# Fitting a nanobody to a carrier domain

How does a binder grip a surface where charged and greasy side chains sit side by side? Burying hydrocarbon is favorable, but burying a charge costs energy unless a partner replaces the displaced water. This is the problem posed by a site of helices and loops on a carrier domain-containing protein from Holophagaceae.

Target sequence: MPPKTQDEILQWVRAALKTNFQLDPRSVHLDSNLFTDLGLDSIDEVELAQHMQEFTGRRLAPDDFRVLCTVEDVVLSVQKMLEA

Starting nanobody: QVQLQESGGGLVQAGGSLRLSCAASGNISNINDMGWYRQAPGKEREFVASITRGGITRYADSVKGRFTISRDNAKNTVYLQMNSLKPEDTAVYYCAVVGWDEDNDWQLTVYWGQGTQVTVSS

The predicted pose of the binder on its target:
């Protein structure tokens, strides 16, 4: 299967945030902070991590979850999970 | 397999202080975030504060400067010091703990306490 680009992963992230957290995808940017900009608390980040695992079929490593701060961090983590 | 034991709630006059505690026990060896949420009657549960394993804190704007979260990693216990309490802080406060459960295929799991009532009178 061809690898997914970061833009394709970003589009998945925007769709997931819209579907699961009712966020407007037009307001979601790579530099958006998950907590301060998007209002996702730690429990929401757990739910997001569960969606990332479902999407990739891979487990998100504890150290990779701990560093998730921005949308870009999510995109890069998903990319890493897909390439493993 | 993971239990959360909350304590420290009660009735207090406006301007007073309370300290909440939540101890996590059981088979949770890889705890990440610990935190507090609250739910007032007729309102959605809302985030209050959280603290990472490394000590990074986050606060809801409504409690910044009044509440202080801390944790004791050796005891798997999170604390919420609530100062300058206001009637609008009245709610059931829930402890929440995030971790990977070794006995459940290392799944990322959120554990909730039963809640402790905090009532702030005028």

None of these binders has been made or tested; structures and binding effects alike are computed. Numbering is sequential along each chain, not by an antibody scheme.

## T52I

Q: Would T52I leave the nanobody binding any differently from the starting design?

A: Yes, more strongly, by prediction, so it becomes the running best. The starting design has no reliable docked position, whereas this variant docks with Ile52, in CDR2, grazing the target's Ser42. So faint a contact hardly explains the gain.

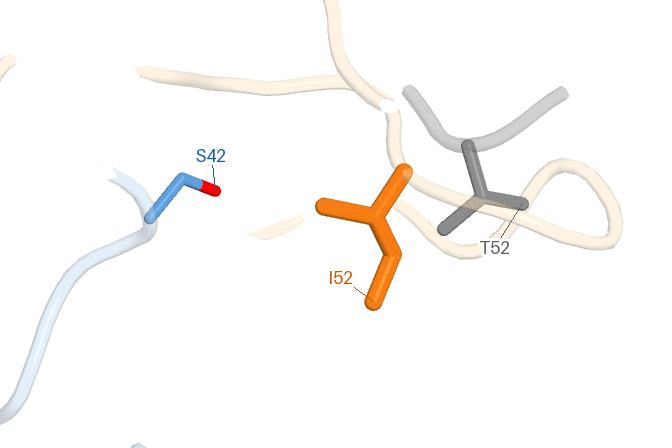
T52I beside target Ser42, with the old side chain gray, the new one orange and target residues blue. Only one of the repeated predictions is pictured each time, with dashes for its possible hydrogen bonds; the text goes by what most predictions agree on, which may be fewer bonds.

## D33T+V98W

Q: Does the D33T+V98W variant hold onto the target as well as the running best?

A: No, it is predicted to hold on less well and is dropped. In CDR1, Asp33 hydrogen-bonds to the target's Ser42, though close to the like-charged Glu45; in CDR3, Val98 rests on the target's Val46. The variant cannot be placed confidently. Losing the carboxylate or crowding in a bulky indole could each be responsible.

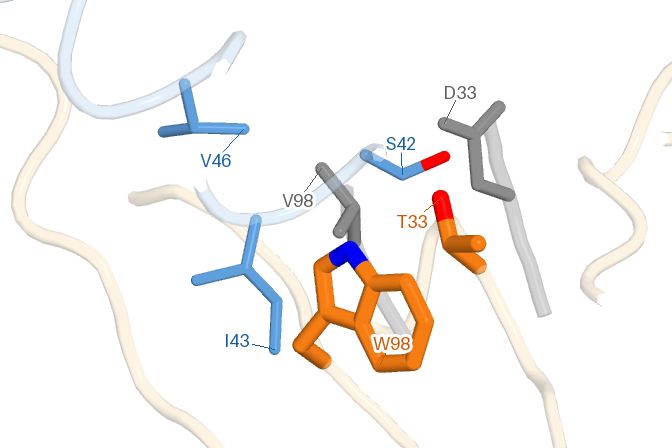
D33T+V98W with target Ser42, Ile43 and Val46.

## R53S+Q107G

Q: What is the expected outcome of R53S+Q107G relative to the running best?

A: Binding is likely improved, and both substitutions carry forward. Arg53 in CDR2 lies against the target's Arg66, while serine makes no lasting contact, perhaps relieving repulsion between positive charges. CDR3 position 107 only brushes the target's Arg59 either way. The binder's Val98 now reaches Phe65, Trp106 meets Gln53, and Asn104 forms a backbone hydrogen bond with Arg59. Neither substitution can claim sole credit.

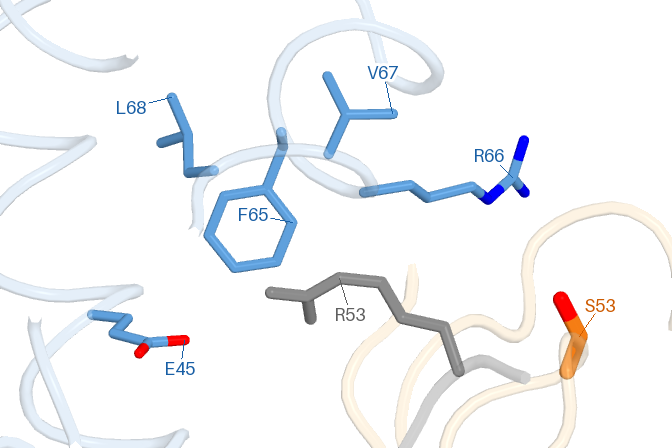
R53S with target Glu45, Phe65 and Arg66.

## R58N+Y59L

Q: We need a binder at least as good as the running best. Does R58N+Y59L clear that bar?

A: No, it is predicted to fall far short. The binder's Arg58, in CDR2, lies against the target's Phe35 and forms a salt bridge with Glu45; its neighbor Tyr59 just grazes Phe35. The variant has no dependable docking. Neutral asparagine cannot replace the charge pair, a plausible cause, although the tyrosine changes too.

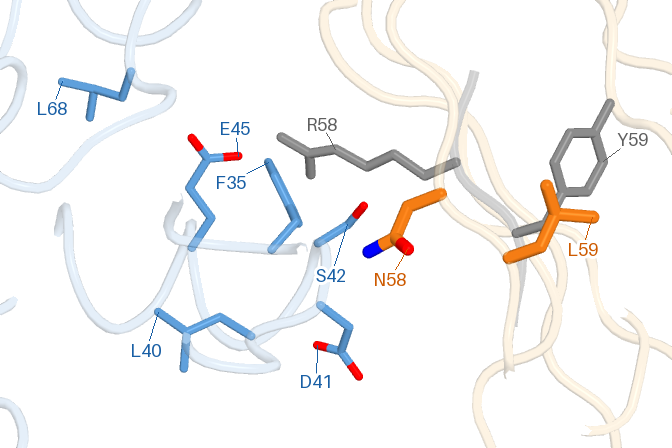
R58N+Y59L with target Phe35, Ser42 and Glu45.

## N32I

Q: Would N32I make a stronger or a weaker candidate?

A: Stronger, the prediction suggests, and it is kept. Asn32 in CDR1 touches the target's Phe65; isoleucine also reaches Arg66. Hydrocarbon probably suits an aromatic ring and an arginine's stem better than a polar amide does. The binder's Trp100 and Glu102 now engage the target's Arg59, while Asp33 eases away from Glu45 and keeps only its hydrogen bond to Ser42.

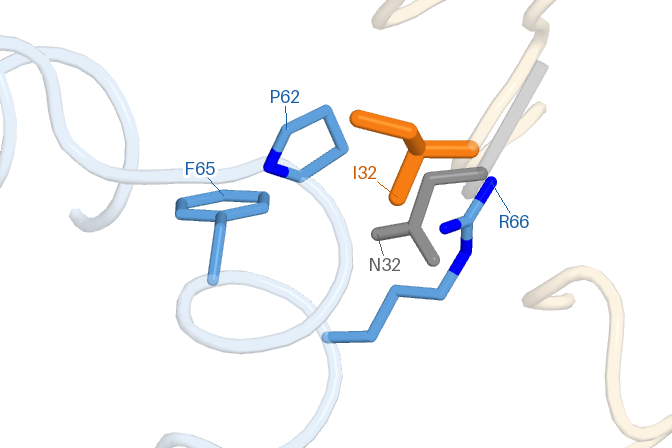
N32I with target Pro62, Phe65 and Arg66.

## R58T+Y59L

Q: Is R58T+Y59L worth synthesizing for tighter binding?

A: No, it is expected to bind far worse. Threonine, like asparagine, lacks the charge and reach that the binder's Arg58 offers the target's Glu45 and Phe35, and no credible complex emerges. Both variants include Y59L, so the blame remains undivided.

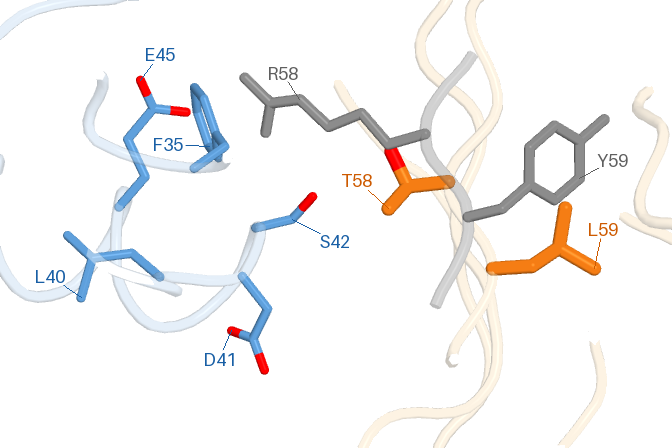
R58T+Y59L with target Phe35, Ser42 and Glu45.

## E102R

Q: Would E102R bind any differently from the running best?

A: Yes, more weakly in the model. Glu102 in CDR3 holds the target's Arg59 through a salt bridge and a backbone hydrogen bond, while arginine finds no steady partner. The reversal presumably turns attraction into repulsion, and glutamate stays.

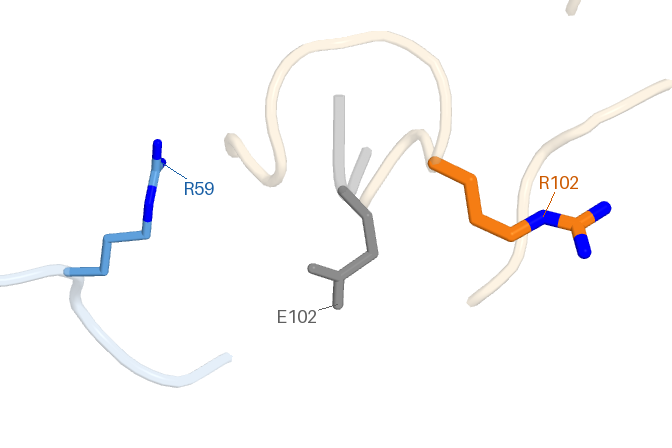
E102R with target Arg59.

## D33E+R58S

Q: Does D33E+R58S hold on as well as the running best?

A: No, its predicted hold is far weaker, and its placement is uncertain. Serine cannot supply the binder's salt bridge to the target's Glu45, and lengthening Asp33 may disturb its hydrogen bond to Ser42. The binder's Tyr59 is intact this time, which adds weight to the case for its Arg58.

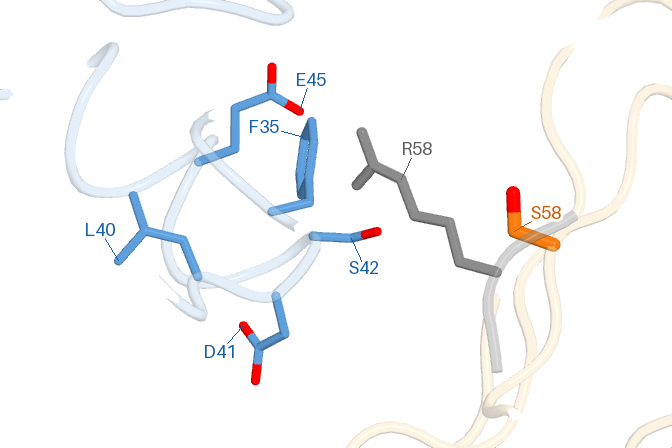
R58S with target Phe35, Ser42 and Glu45.

## V98I+N104S

Q: What binding outcome should we expect from V98I+N104S?

A: A likely improvement, making this the running best. Here Val98 touches only the target's Val46, while isoleucine nestles among Ser42, Ile43, Val46 and Phe65. Ser104, also in CDR3, preserves the backbone hydrogen bond to the target's Arg59, though Asp105 loses its own. The binder's Arg58 gains a hydrogen bond to Ser42. Fuller packing is an appealing explanation, but this step does not isolate it.

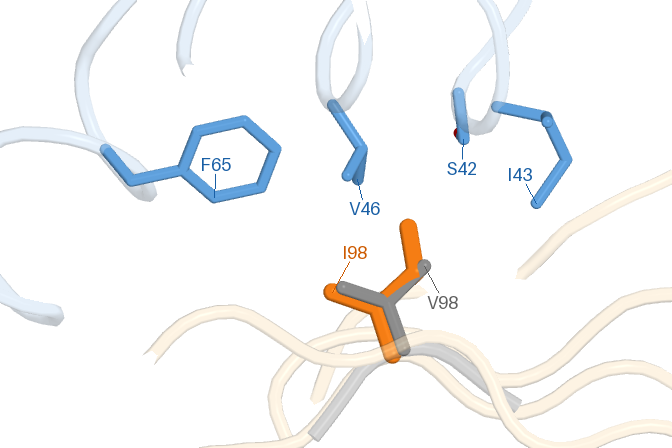
V98I with target Ser42, Ile43, Val46 and Phe65.

## N30S+D105G

Q: Does N30S+D105G at least equal the running best?

A: Yes, it roughly matches it in predicted binding, but is not adopted. CDR1 position 30 makes no persistent contact in either form. Asp105 in CDR3 skims the target's Arg59, and glycine forms a backbone hydrogen bond there, with no evident net benefit.

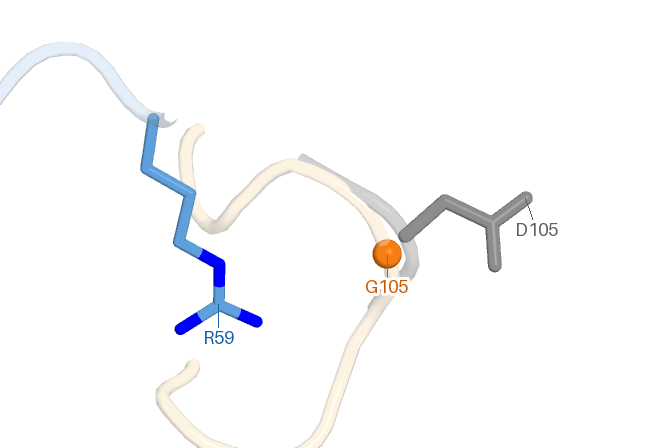
D105G with target Arg59.

## W100Q

Q: Is W100Q a stronger or a weaker candidate?

A: Weaker, by prediction. Trp100 in CDR3 spreads across the target's Arg59, Leu60, Ala61 and Pro62; glutamine retains only Pro62. The binder's Ile98 also loses Phe65, and Trp106 loses Glu54. A broad ring apparently covers this stretch, and steadies its neighbors, better than a slender polar chain.

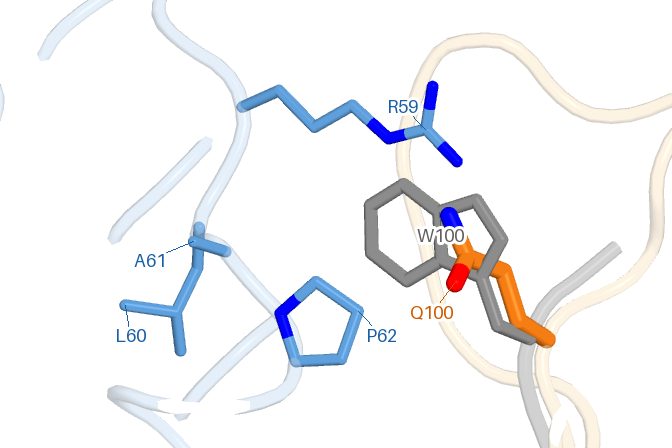
W100Q with target Arg59, Leu60, Ala61 and Pro62.

## I98W+G107W

Q: Is I98W+G107W worth making for a tighter grip?

A: No, predicted binding is much worse, with no trustworthy docked arrangement. Tryptophan may be too large for Ile98's niche by the target's Ile43 and Val46. Replacing Gly107, near the target's Arg59, could also strain CDR3.

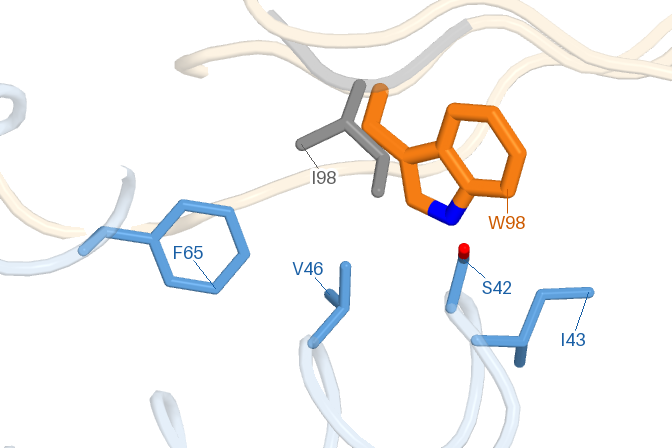
I98W with target Ser42, Ile43, Val46 and Phe65.

## I98V+E102Y

Q: Would I98V+E102Y change binding relative to the running best?

A: Yes, it is modelled as far weaker. Valine keeps only the target's Val46, and tyrosine merely brushes Arg59, without glutamate's salt bridge or backbone bond. The binder's Ile32 loses Pro62 and its Arg58 loses Ser42. Asp105 regains a backbone bond to the target's Arg59, evidently too little compensation.

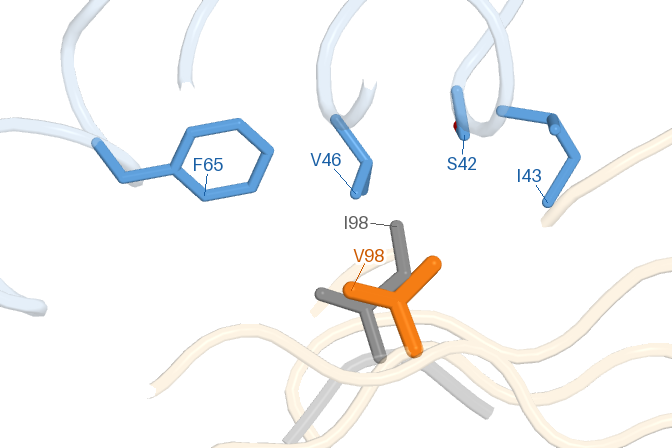
I98V with target Ser42, Ile43, Val46 and Phe65.

## I32L

Q: Does I32L hold on as well as the running best?

A: Yes, about as well in the prediction, so Ile32 stays. Both isomers contact the target's Pro62, Phe65 and Arg66, and the binder's Ser50 adds a hydrogen bond to Ser42. This patch seems to welcome hydrocarbon without being particular about branching.

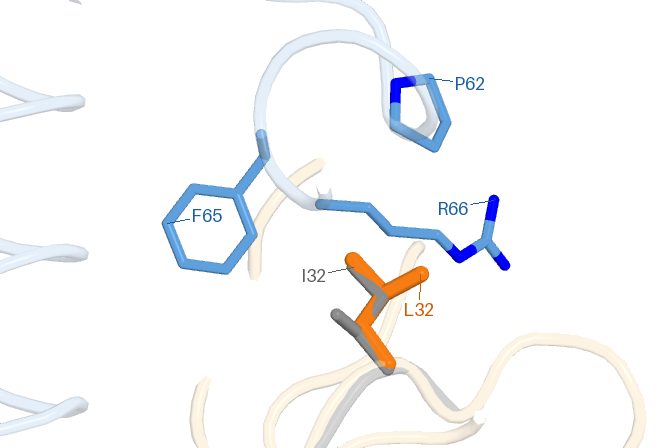
I32L with target Pro62, Phe65 and Arg66.

## I98M

Q: What is the expected outcome of I98M?

A: Binding is likely impaired, and greatly. Methionine keeps the target's Val46 and Phe65 but misses Ser42 and Ile43. The binder's Arg58 loses its bond to Ser42 and Glu102 releases Arg59, although Ser50 and Asp105 pick up hydrogen bonds to those respective partners. An unbranched, flexible chain may seat CDR3 differently.

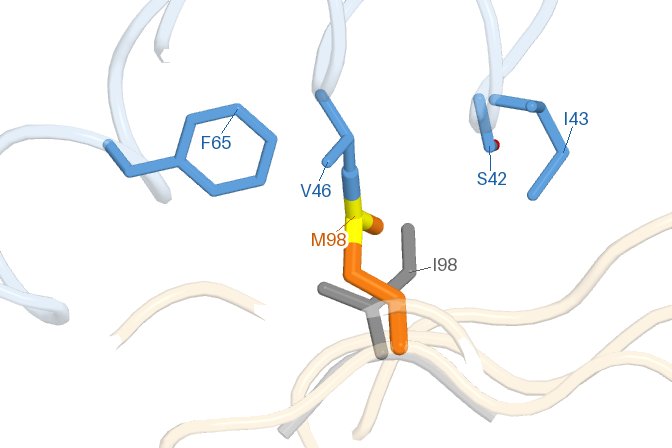
I98M with target Ser42, Ile43, Val46 and Phe65.

## I98L

Q: Does I98L meet the standard of the running best?

A: No, predicted binding falls far below it. Leucine also misses the target's Ser42 and Ile43, and the binder's Arg58 again loses Ser42. A new hydrogen bond from framework Tyr37 to the target's Ile43 backbone does not rescue it. Leucine and isoleucine are the same size, so shape appears decisive here, with branching next to the backbone preferred.

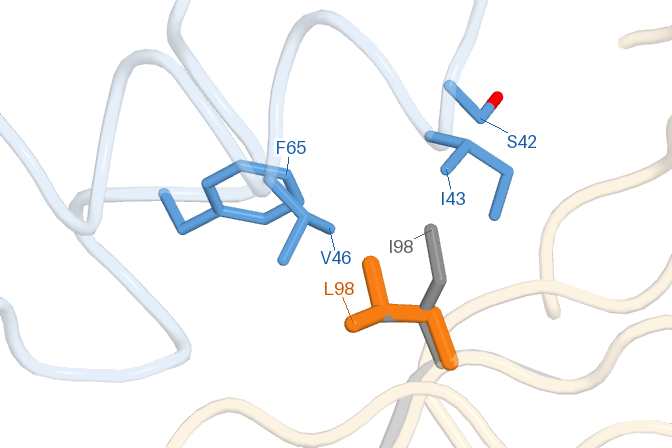
I98L with target Ser42, Ile43, Val46 and Phe65.

## S50T+R58F

Q: Would S50T+R58F be a stronger or a weaker candidate?

A: Much weaker, the model suggests. CDR2 position 50 only grazes the target's Ser42 either way. Phenylalanine keeps none of the binder Arg58's contacts with Phe35, Ser42 and Glu45, and Ile98 slips off Phe65. Bulk apparently cannot stand in for charge and hydrogen bonding, though S50T may contribute.

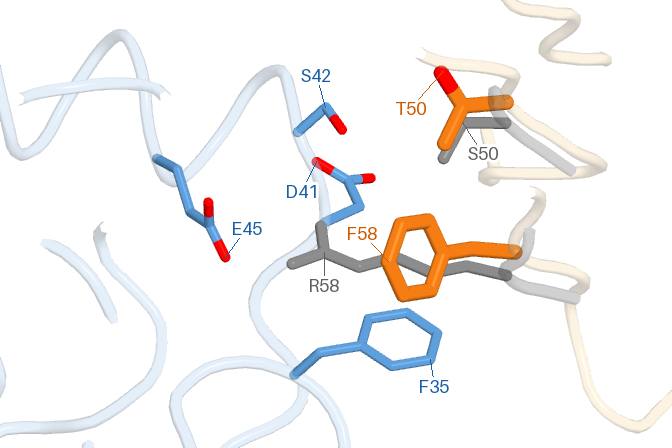
S50T+R58F with target Phe35, Ser42 and Glu45.

## R58T+W100M

Q: Is R58T+W100M worth synthesizing for higher affinity?

A: No, computed binding is far worse, and the complex cannot be modelled with confidence. The binder gives up both the arginine paired with the target's Glu45 and the ring covering the target's Arg59 through Pro62. Either loss could matter.

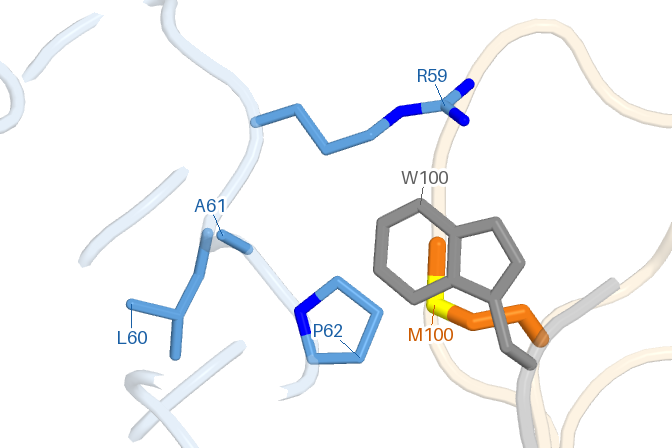
W100M with target Arg59, Leu60, Ala61 and Pro62.

## What the target wants

The best design overall carries N32I+T52I+R53S+V98I+N104S+Q107G. It is predicted to bind far better than the start, with moderate confidence in the interface.

Final nanobody: QVQLQESGGGLVQAGGSLRLSCAASGNISNIIDMGWYRQAPGKEREFVASIISGGITRYADSVKGRFTISRDNAKNTVYLQMNSLKPEDTAVYYCAVIGWDEDSDWGLTVYWGQGTQVTVSS

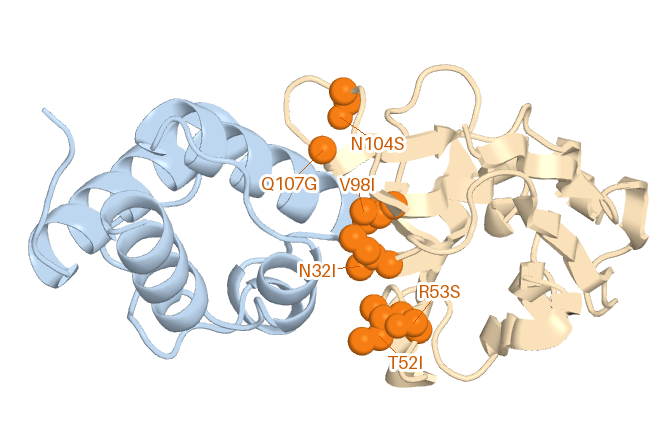
The final complex, with the target pale blue, the binder pale orange and side chains that differ from the start as orange spheres.

The predictions favor precisely shaped packing. Binder position 98 wants isoleucine against the target's Ser42, Ile43, Val46 and Phe65. Position 32 accepts isoleucine or leucine beside Pro62, Phe65 and Arg66, and position 100 prefers tryptophan's broad face. The binder's Tyr37, Phe47, Trp106, Leu108, Val110 and Trp112 add further packing, though their preferences are unexplored.

The predictions also favor complementary charges: binder Glu102 opposite target Arg59, and binder Arg58 opposite target Glu45. Every variant lacking that binder arginine fares far worse, although each carries another substitution. Hydrogen bonds from the binder's Asp33 to Ser42 and from Ser104 to Arg59 complete the interface.

On this computed evidence, avoid leucine, methionine and probably tryptophan at binder position 98, a slender polar chain at 100, loss of the positive charge at 58, and an arginine facing a target arginine, as at 102 and perhaps 53.